A lone tryptophan near the end of the target chain marked one edge of the binding site, a patch of hydrophobic helical surface bordered by lysines and arginines. The target was a saposin B-type domain-containing protein from Apteryx, possibly a single domain of it, and the binder was a three-helix minibinder of 85 residues.

Target sequence: MLTVPGTQGDAGQDPGELRCAICKKVLKKLKSLVPNTHNTVGAARKVCSLLPRDISERCHNLVNRYLEPIEAGLMQDEEPASICTNLRWCQP

Starting binder: DEILKELSEKEEEILDRFIDKVLNVYYEFKKARKRGKKISKEELEIYKNILINDFLDLIDESSSEIVIIALLVLFIVILEILDKD

The predicted pose of the binder on its target:
Amino acid sequence: MLTVPGTQGDAGQDPGELRCAICKKVLKKLKSLVPNTHNTVGAARKVCSLLPRDISERCHNLVNRYLEPIEAGLMQDEEPASICTNLRWCQP
Amino acid sequence: DEILKELSEKEEEILDRFIDKVLNVYYEFKKARKRGKKISKEELEIYKNILINDFLDLIDESSSEIVIIALLVLFIVILEILDKD
């Protein structure tokens, strides 16, 4: 779990709230940069290939778990908060 | 393949900086484990805080979808390694 002492954005924030905030920030940024994000998973797998072999396999598994649903959500024009909730990084 | 080839010099620099950070943290973690040294909770939190702060700064600095995706993947990978190991 992510833990950040003295979080500045939201007073009294739990570790789950930080993960949610980071998720929403990143997805809002992606959404603002491109009307079309069709190559999200492809780019992610390319990054995995740059990593040492002993990490690369874990990287591909994490892309399947997190980036595939992110791409699907962005392609359906889902809100960042909704996508992050589906990933279980935000609570309903 | 050409996805990463189309990066500007600035975009490559941003990505290389975070890749280097991730790999340095990973190899220091792996080296400690190989010597049988247990990384304390306090040290682990320091690594995580550094990674979080660097990640958020680089997200703010970037205006490239490809770089944002790359940073996110690297961030997820290193945090999974630190939490699992």

Every structure and outcome here came from computational prediction, and none from an experiment. Position numbers refer to the binder, whereas names such as W89 always refer to the target. Each round altered the parent sequence, meaning the best design up to that point.

Round 1 made two changes in the third helix: I to K at position 66, which had no steady contact, and I to A at position 69, which rested on T40 and A44. The pair was predicted to be advantageous and entered the parent sequence. The lysine reached A43, while the alanine kept only T40. A smaller side chain may have let the helix settle more comfortably, though neither change was tested alone.

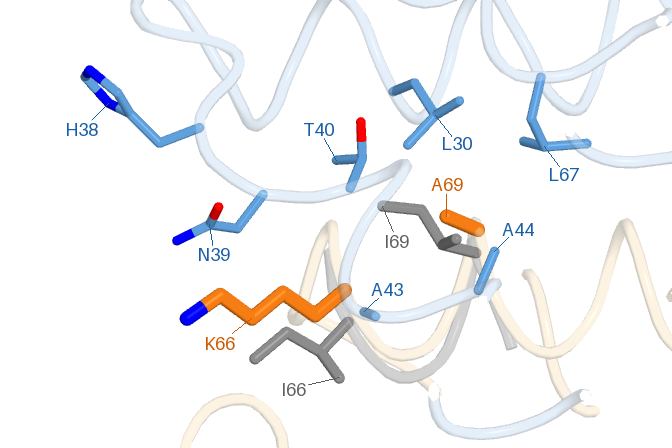
I to A at position 69 and I to K at position 66, old side chains gray and new ones orange, with target T40, A43 and A44 in blue. Throughout, dashed lines are the polar contacts of just the one model drawn; the text follows the consensus of the predictions, so the two can differ.

Round 2 tried L to F at position 23, a first-helix contact with P52, and F to R at position 75, a third-helix contact with I22. The result was predicted to be severely damaging. The new phenylalanine added L51, but the arginine hardly reached I22. Placing a charge beside that hydrophobic residue was a plausible cause.

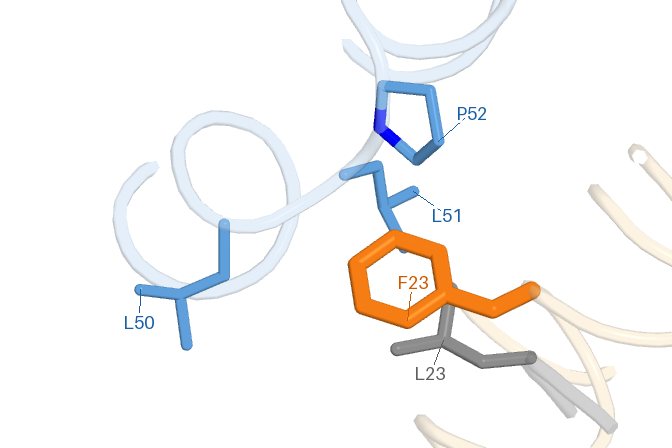
L to F at position 23, beside target L50, L51 and P52.

In round 3, I to S at position 3 altered the opening loop where it met G42 and A43, and V to M at position 77 altered a third-helix contact with R58, C59 and L62. These were predicted to be tolerated, and the parent sequence stood. Methionine extended to L51 and I55, while serine only grazed N39, so gain and loss may have cancelled.

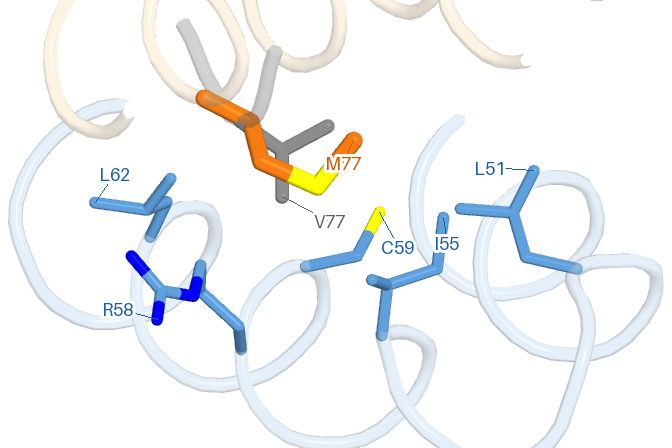
V to M at position 77, with target L51, I55, R58, C59 and L62.

Round 4 combined I to V at position 3, Y to L at position 26, I to V at position 59 and I to D at position 81. The first-helix tyrosine had hydrogen-bonded to D54, and the isoleucines had touched G42 and A43, V26 and K29, and I55 and R58, respectively. The set was predicted to be damaging. The D54 bond and V26 contact vanished, and the loop loosened. Aspartate formed a salt bridge with R58, apparently too little compensation.

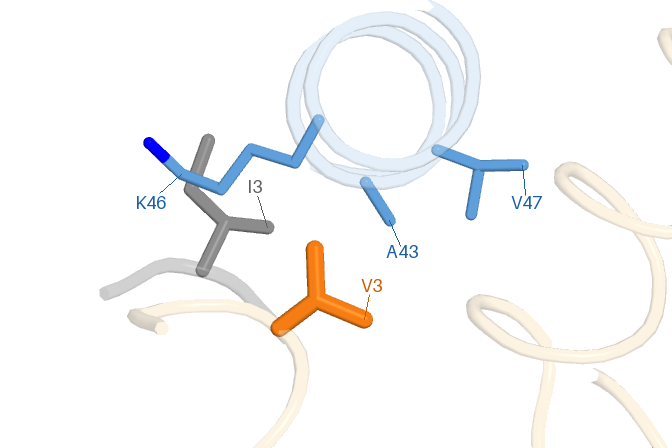
I to V at position 3 near target A43, K46 and V47, with the old binder laid onto the new pose.

Round 5 stayed within the third helix: E to A at position 65 (touching V34 and T40), A to S at position 70 (V47), L to I at position 74 (V47 and L51) and I to L at position 76 (L62, Y66 and W89). Together they were predicted to be tolerated, but were not kept. Alanine shifted to L33 and T37, and the others retained V47 or the two aromatic rings, probably because their sizes changed little.

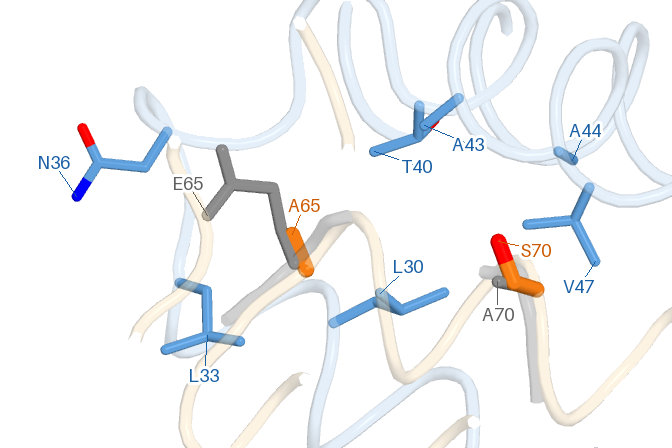
E to A at position 65 and A to S at position 70, with target L33, T40 and V47.

Round 6 replaced two acids: D to Q at position 60, the second helix's salt-bridge partner for K25, and E to R at position 80, which lay against L62. This was predicted to be highly damaging. Glutamine kept a backbone hydrogen bond with K29 but lost the bridge. Arginine bonded to Y66 yet sat near the like charge of R65. Both changes seemed ill suited to the site's positive border.

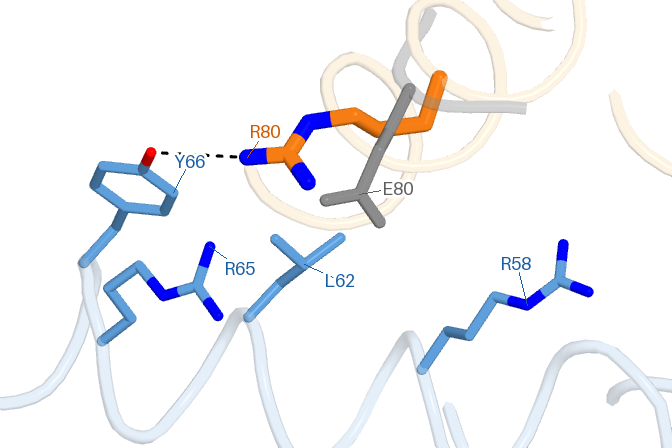
E to R at position 80, among target R58, L62, R65 and Y66.

Round 7 paired Y to F at position 26, removing the hydroxyl from the partner of D54, with E to D at position 80, shortening the side chain on L62. The variant was predicted to be damaging. The ring still touched D54 and I55, and aspartate gained a salt bridge with R58. The missing hydrogen bond, the shorter reach of the acid, or both could have been responsible.

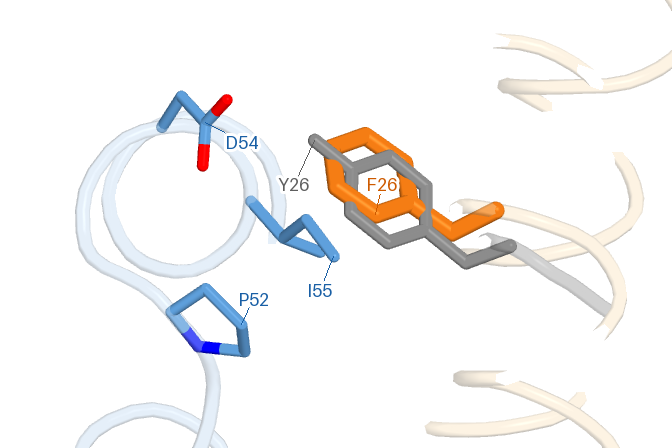
Y to F at position 26, beside target P52, D54 and I55.

Round 8 brought E to V at position 65 (on V34 and T40), V to F at position 73 (among A44, C48, C59, V63 and L67), F to W at position 75 (on I22) and E to D at position 80 (on L62). The combination was predicted to be strongly damaging. Tryptophan kept I22, but the new phenylalanine lost both cysteines and the opening loop left A43. A ring at position 73 may have been too bulky for that enclosed spot.

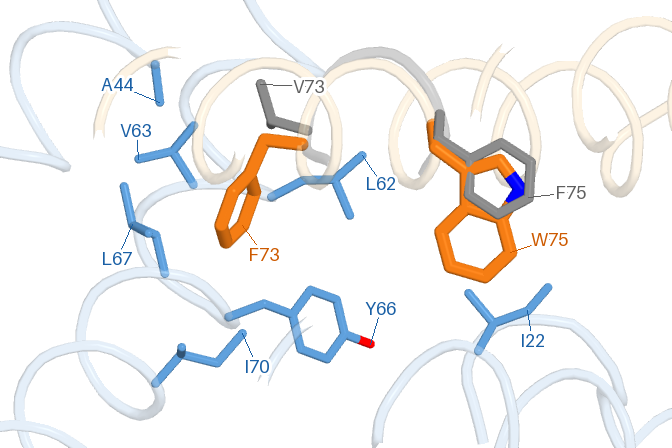
V to F at position 73 and F to W at position 75, with target I22, A44, V63 and L67.

Round 9 tested I to A at position 59 (on V26 and K29), S to M at position 62 (a loop residue backbone-bonded with K29), L to V at position 72 (on L67) and V to I at position 77 (on R58, C59 and L62). They were predicted to be severely damaging. The binder could no longer be placed reliably, so there were no contacts to explain the result.

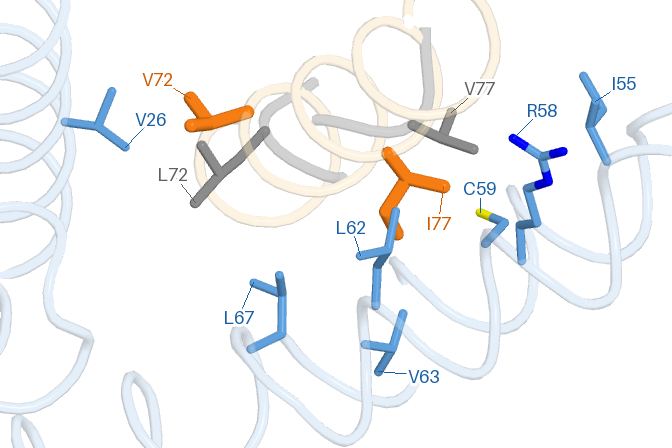
V to I at position 77 and L to V at position 72, laid onto the earlier pose near target V26, C59, L62 and L67.

Round 10 made I to V at position 3 (on G42 and A43), L to F at position 4 (A43 and K46), I to L at position 59 (V26 and K29) and I to T at position 81 (I55 and R58). Predicted to be advantageous as a group, all four joined the parent sequence. The loop residues kept their partners, leucine lay against K25 and V26, and threonine hydrogen-bonded to R58 while retaining I55. The glutamate at position 80 also gained a salt bridge with R65. The benefit may have come from adding polar bonds while preserving hydrophobic packing.

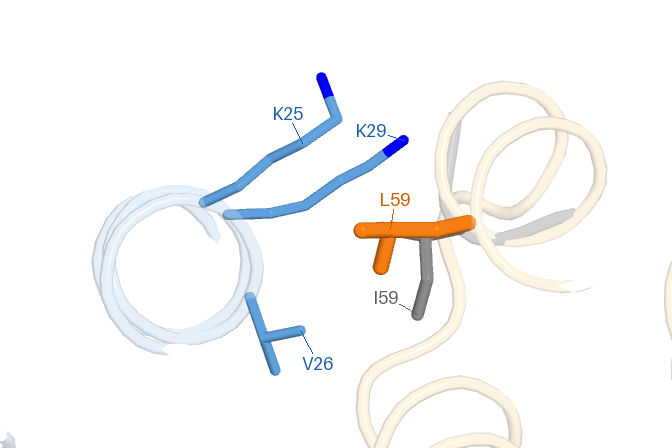
I to L at position 59, with target K25, V26 and K29.

Round 11 introduced L to K at position 59, against K25 and V26, and S to W at position 63, a loop residue that brushed L33. The pair was predicted to be very damaging, and no dependable complex emerged. Lysine might have been repelled by K25 and K29, although the bulky tryptophan could also have contributed.

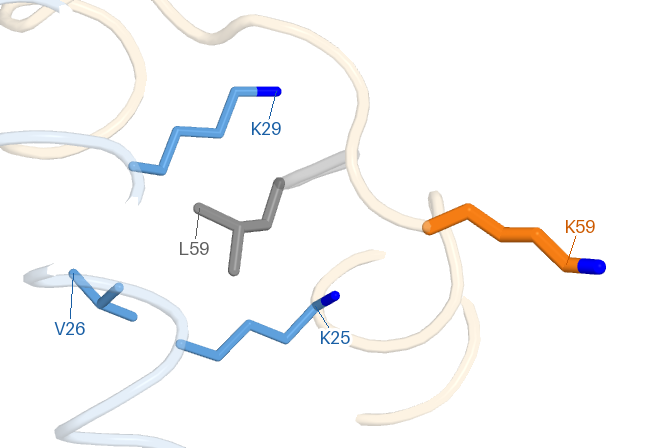
L to K at position 59, laid onto the earlier pose beside target K25, V26 and K29.

Round 12 put the opposite charge by K25 and V26, with L to E at position 59, and added L to V at position 15, which had skimmed V47. This too was predicted to be severely damaging, leaving the binder's placement uncertain. Neither charge was tested alone, but the two rounds suggested that position 59 needed to cover V26 with a hydrophobic side chain.

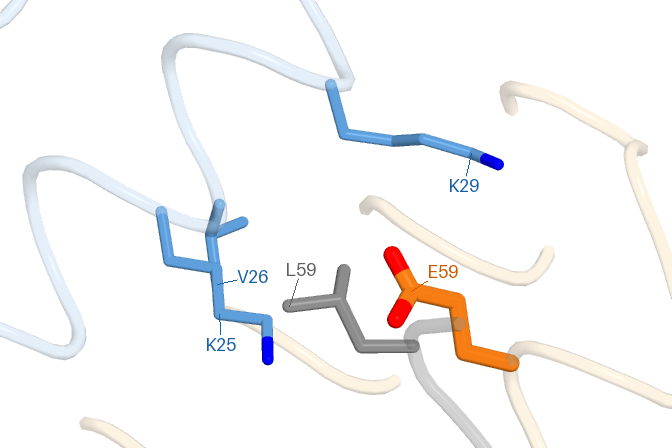
L to E at position 59, near target K25, V26 and K29.

Round 13 trimmed four side chains: V to A at position 3 (on G42 and A43), L to A at position 23 (P52), E to A at position 65 (T40) and V to A at position 73 (A44, C59, V63 and L67). The trimming was predicted to be damaging. Position 23 lost its contact, and positions 3 and 73 made only faint ones. Lost hydrophobic packing seemed the likeliest cause, since alanine at position 65 had appeared in a tolerated variant.

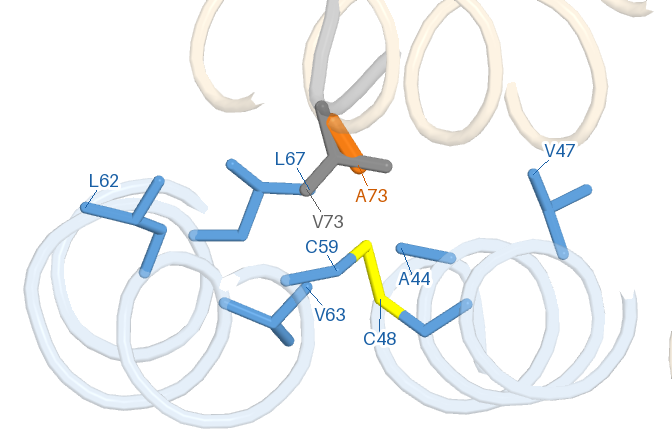
V to A at position 73, among target A44, C59, V63 and L67.

Round 14 coupled Y to I at position 27, in slight contact with P52, to E to S at position 65, on T40. The changes were predicted to be tolerated, and the parent sequence stayed. Isoleucine found no steady partner, while serine touched T37 and hydrogen-bonded to the backbone of N36. Both positions appeared peripheral.

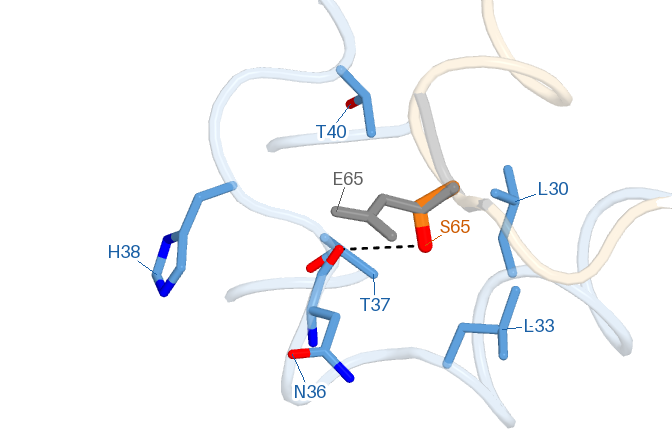
E to S at position 65, near target N36, T37 and T40.

Round 15 comprised I to Y at position 19 (on V47), I to V at position 68 (K29 and L30), V to I at position 73 (A44, C59, V63 and L67) and T to V at position 81 (I55 and R58). This set was predicted to be tolerated and was not carried forward. Tyrosine bonded to the backbone of L50, position 68 kept its partners, and isoleucine added V47 and L62. Losing the threonine's hydrogen bond to R58 perhaps offset the gains.

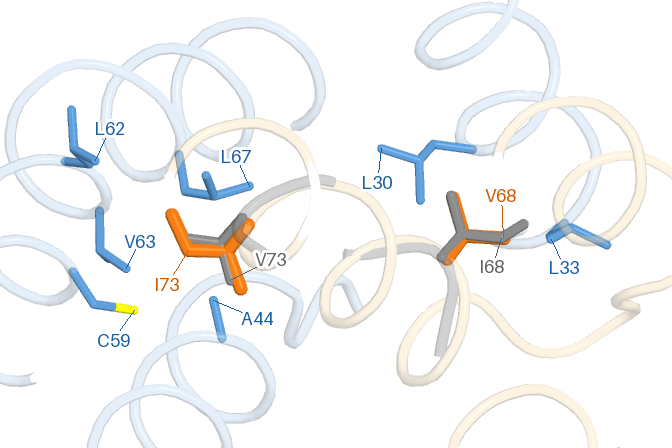
V to I at position 73 and I to V at position 68, with target L30, A44, L62 and V63.

Round 16 applied Y to F at position 26 (bonded to D54), E to Y at position 65 (on T40), K to R at position 66 (on A43) and E to G at position 80 (bridged to R65). The outcome was predicted to be heavily damaging, with no trustworthy arrangement of the two chains. Phenylalanine and glycine could not supply the former polar bonds, and glycine tends to destabilize helices, so several causes were possible.

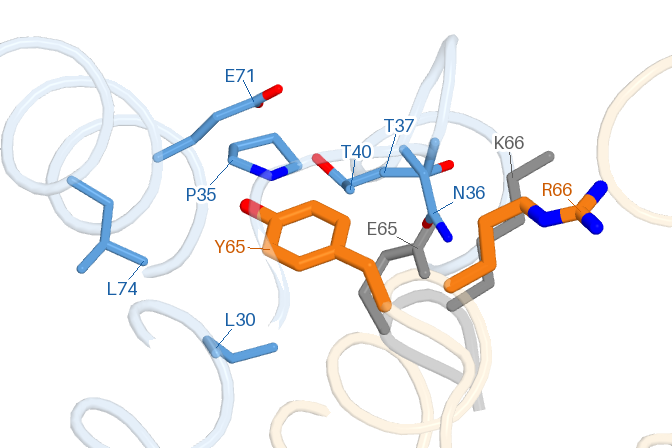
E to Y at position 65 and K to R at position 66, near target L30, N36, T37 and T40.

Round 17 joined F to V at position 55, where the second helix covered I22 and V26, with A to K at position 70, which faced V47. They were predicted to be severely damaging, and again the binding geometry was unresolved. Valine may have left the hydrophobic pair exposed, or lysine may have lacked room against V47.

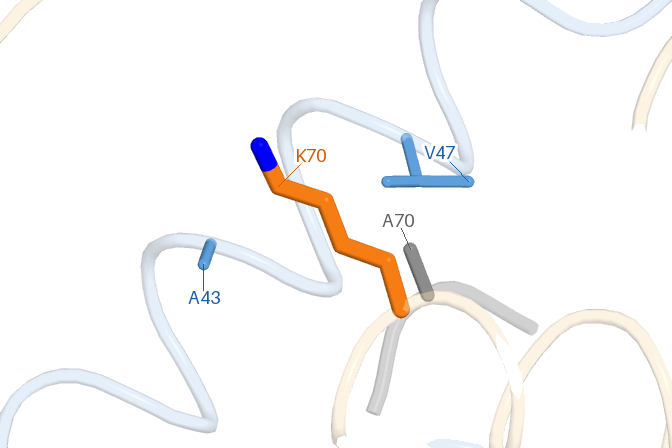
A to K at position 70, beside target A43 and V47.

Round 18 examined I to L at position 76, on L62, Y66 and W89, and K to N at position 84, which only just reached R58. The pair was predicted to be tolerated and was not adopted. As in round 5, leucine gave up L62 but held both aromatic residues, which seemed sufficient. Asparagine remained at the fringe of R58.

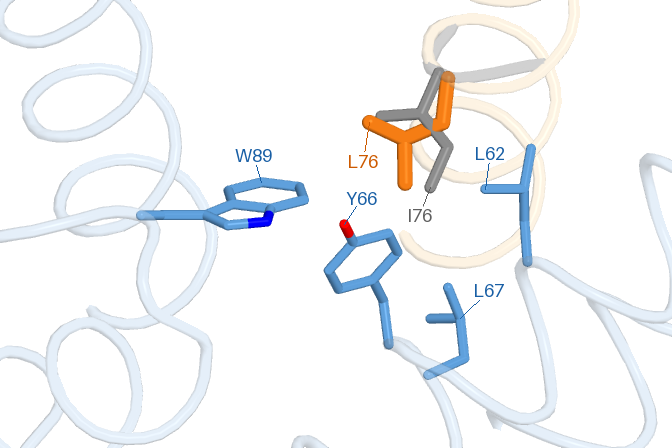
I to L at position 76, with target L62, Y66, L67 and W89.

The best design was the parent sequence established in round 10, and its accumulated changes were predicted to be strongly advantageous over the start. It carried valine at position 3, phenylalanine at 4, leucine at 59, lysine at 66, alanine at 69 and threonine at 81.

Final binder: DEVFKELSEKEEEILDRFIDKVLNVYYEFKKARKRGKKISKEELEIYKNILINDFLDLLDESSSEKVIAALLVLFIVILETLDKD

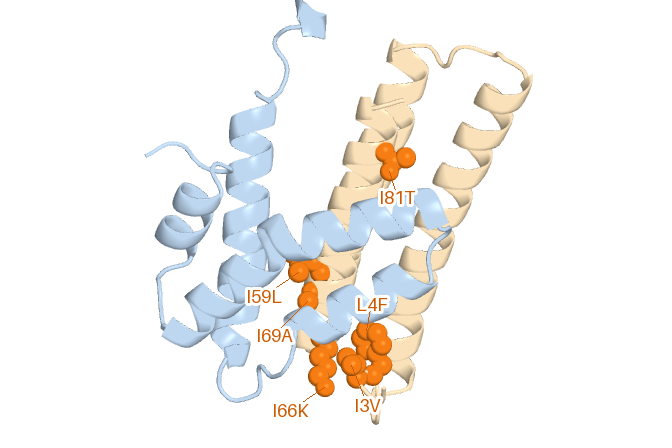
The whole final complex, target pale blue and binder pale orange, with side chains that differ from the start as orange spheres.

Because changes always came in groups, preferences at single positions remained inferences. The predictions favored a hydrophobic third helix at the center of the interface, with a small residue at position 70, valine or isoleucine at 73, valine or methionine at 77, and isoleucine or leucine at 76 against Y66 and W89. Alanine at position 69 with lysine at 66 did better than two isoleucines. Alongside this core, the favored design covered I22 and V26 with phenylalanines at positions 55 and 75 and leucine at 59.

Around the border, the predictions favored tyrosine at position 26 for D54, aspartate at 60 for K25, glutamate at 80 for R65 and threonine at 81 for R58, while position 65 also accepted alanine or serine. They disfavored variants that put a charge at positions 59, 70 or 75, shrank the hydrophobic side chains at 55, 59 or 73, placed a ring at 73, or gave up the tyrosine at 26 or the glutamate at 80.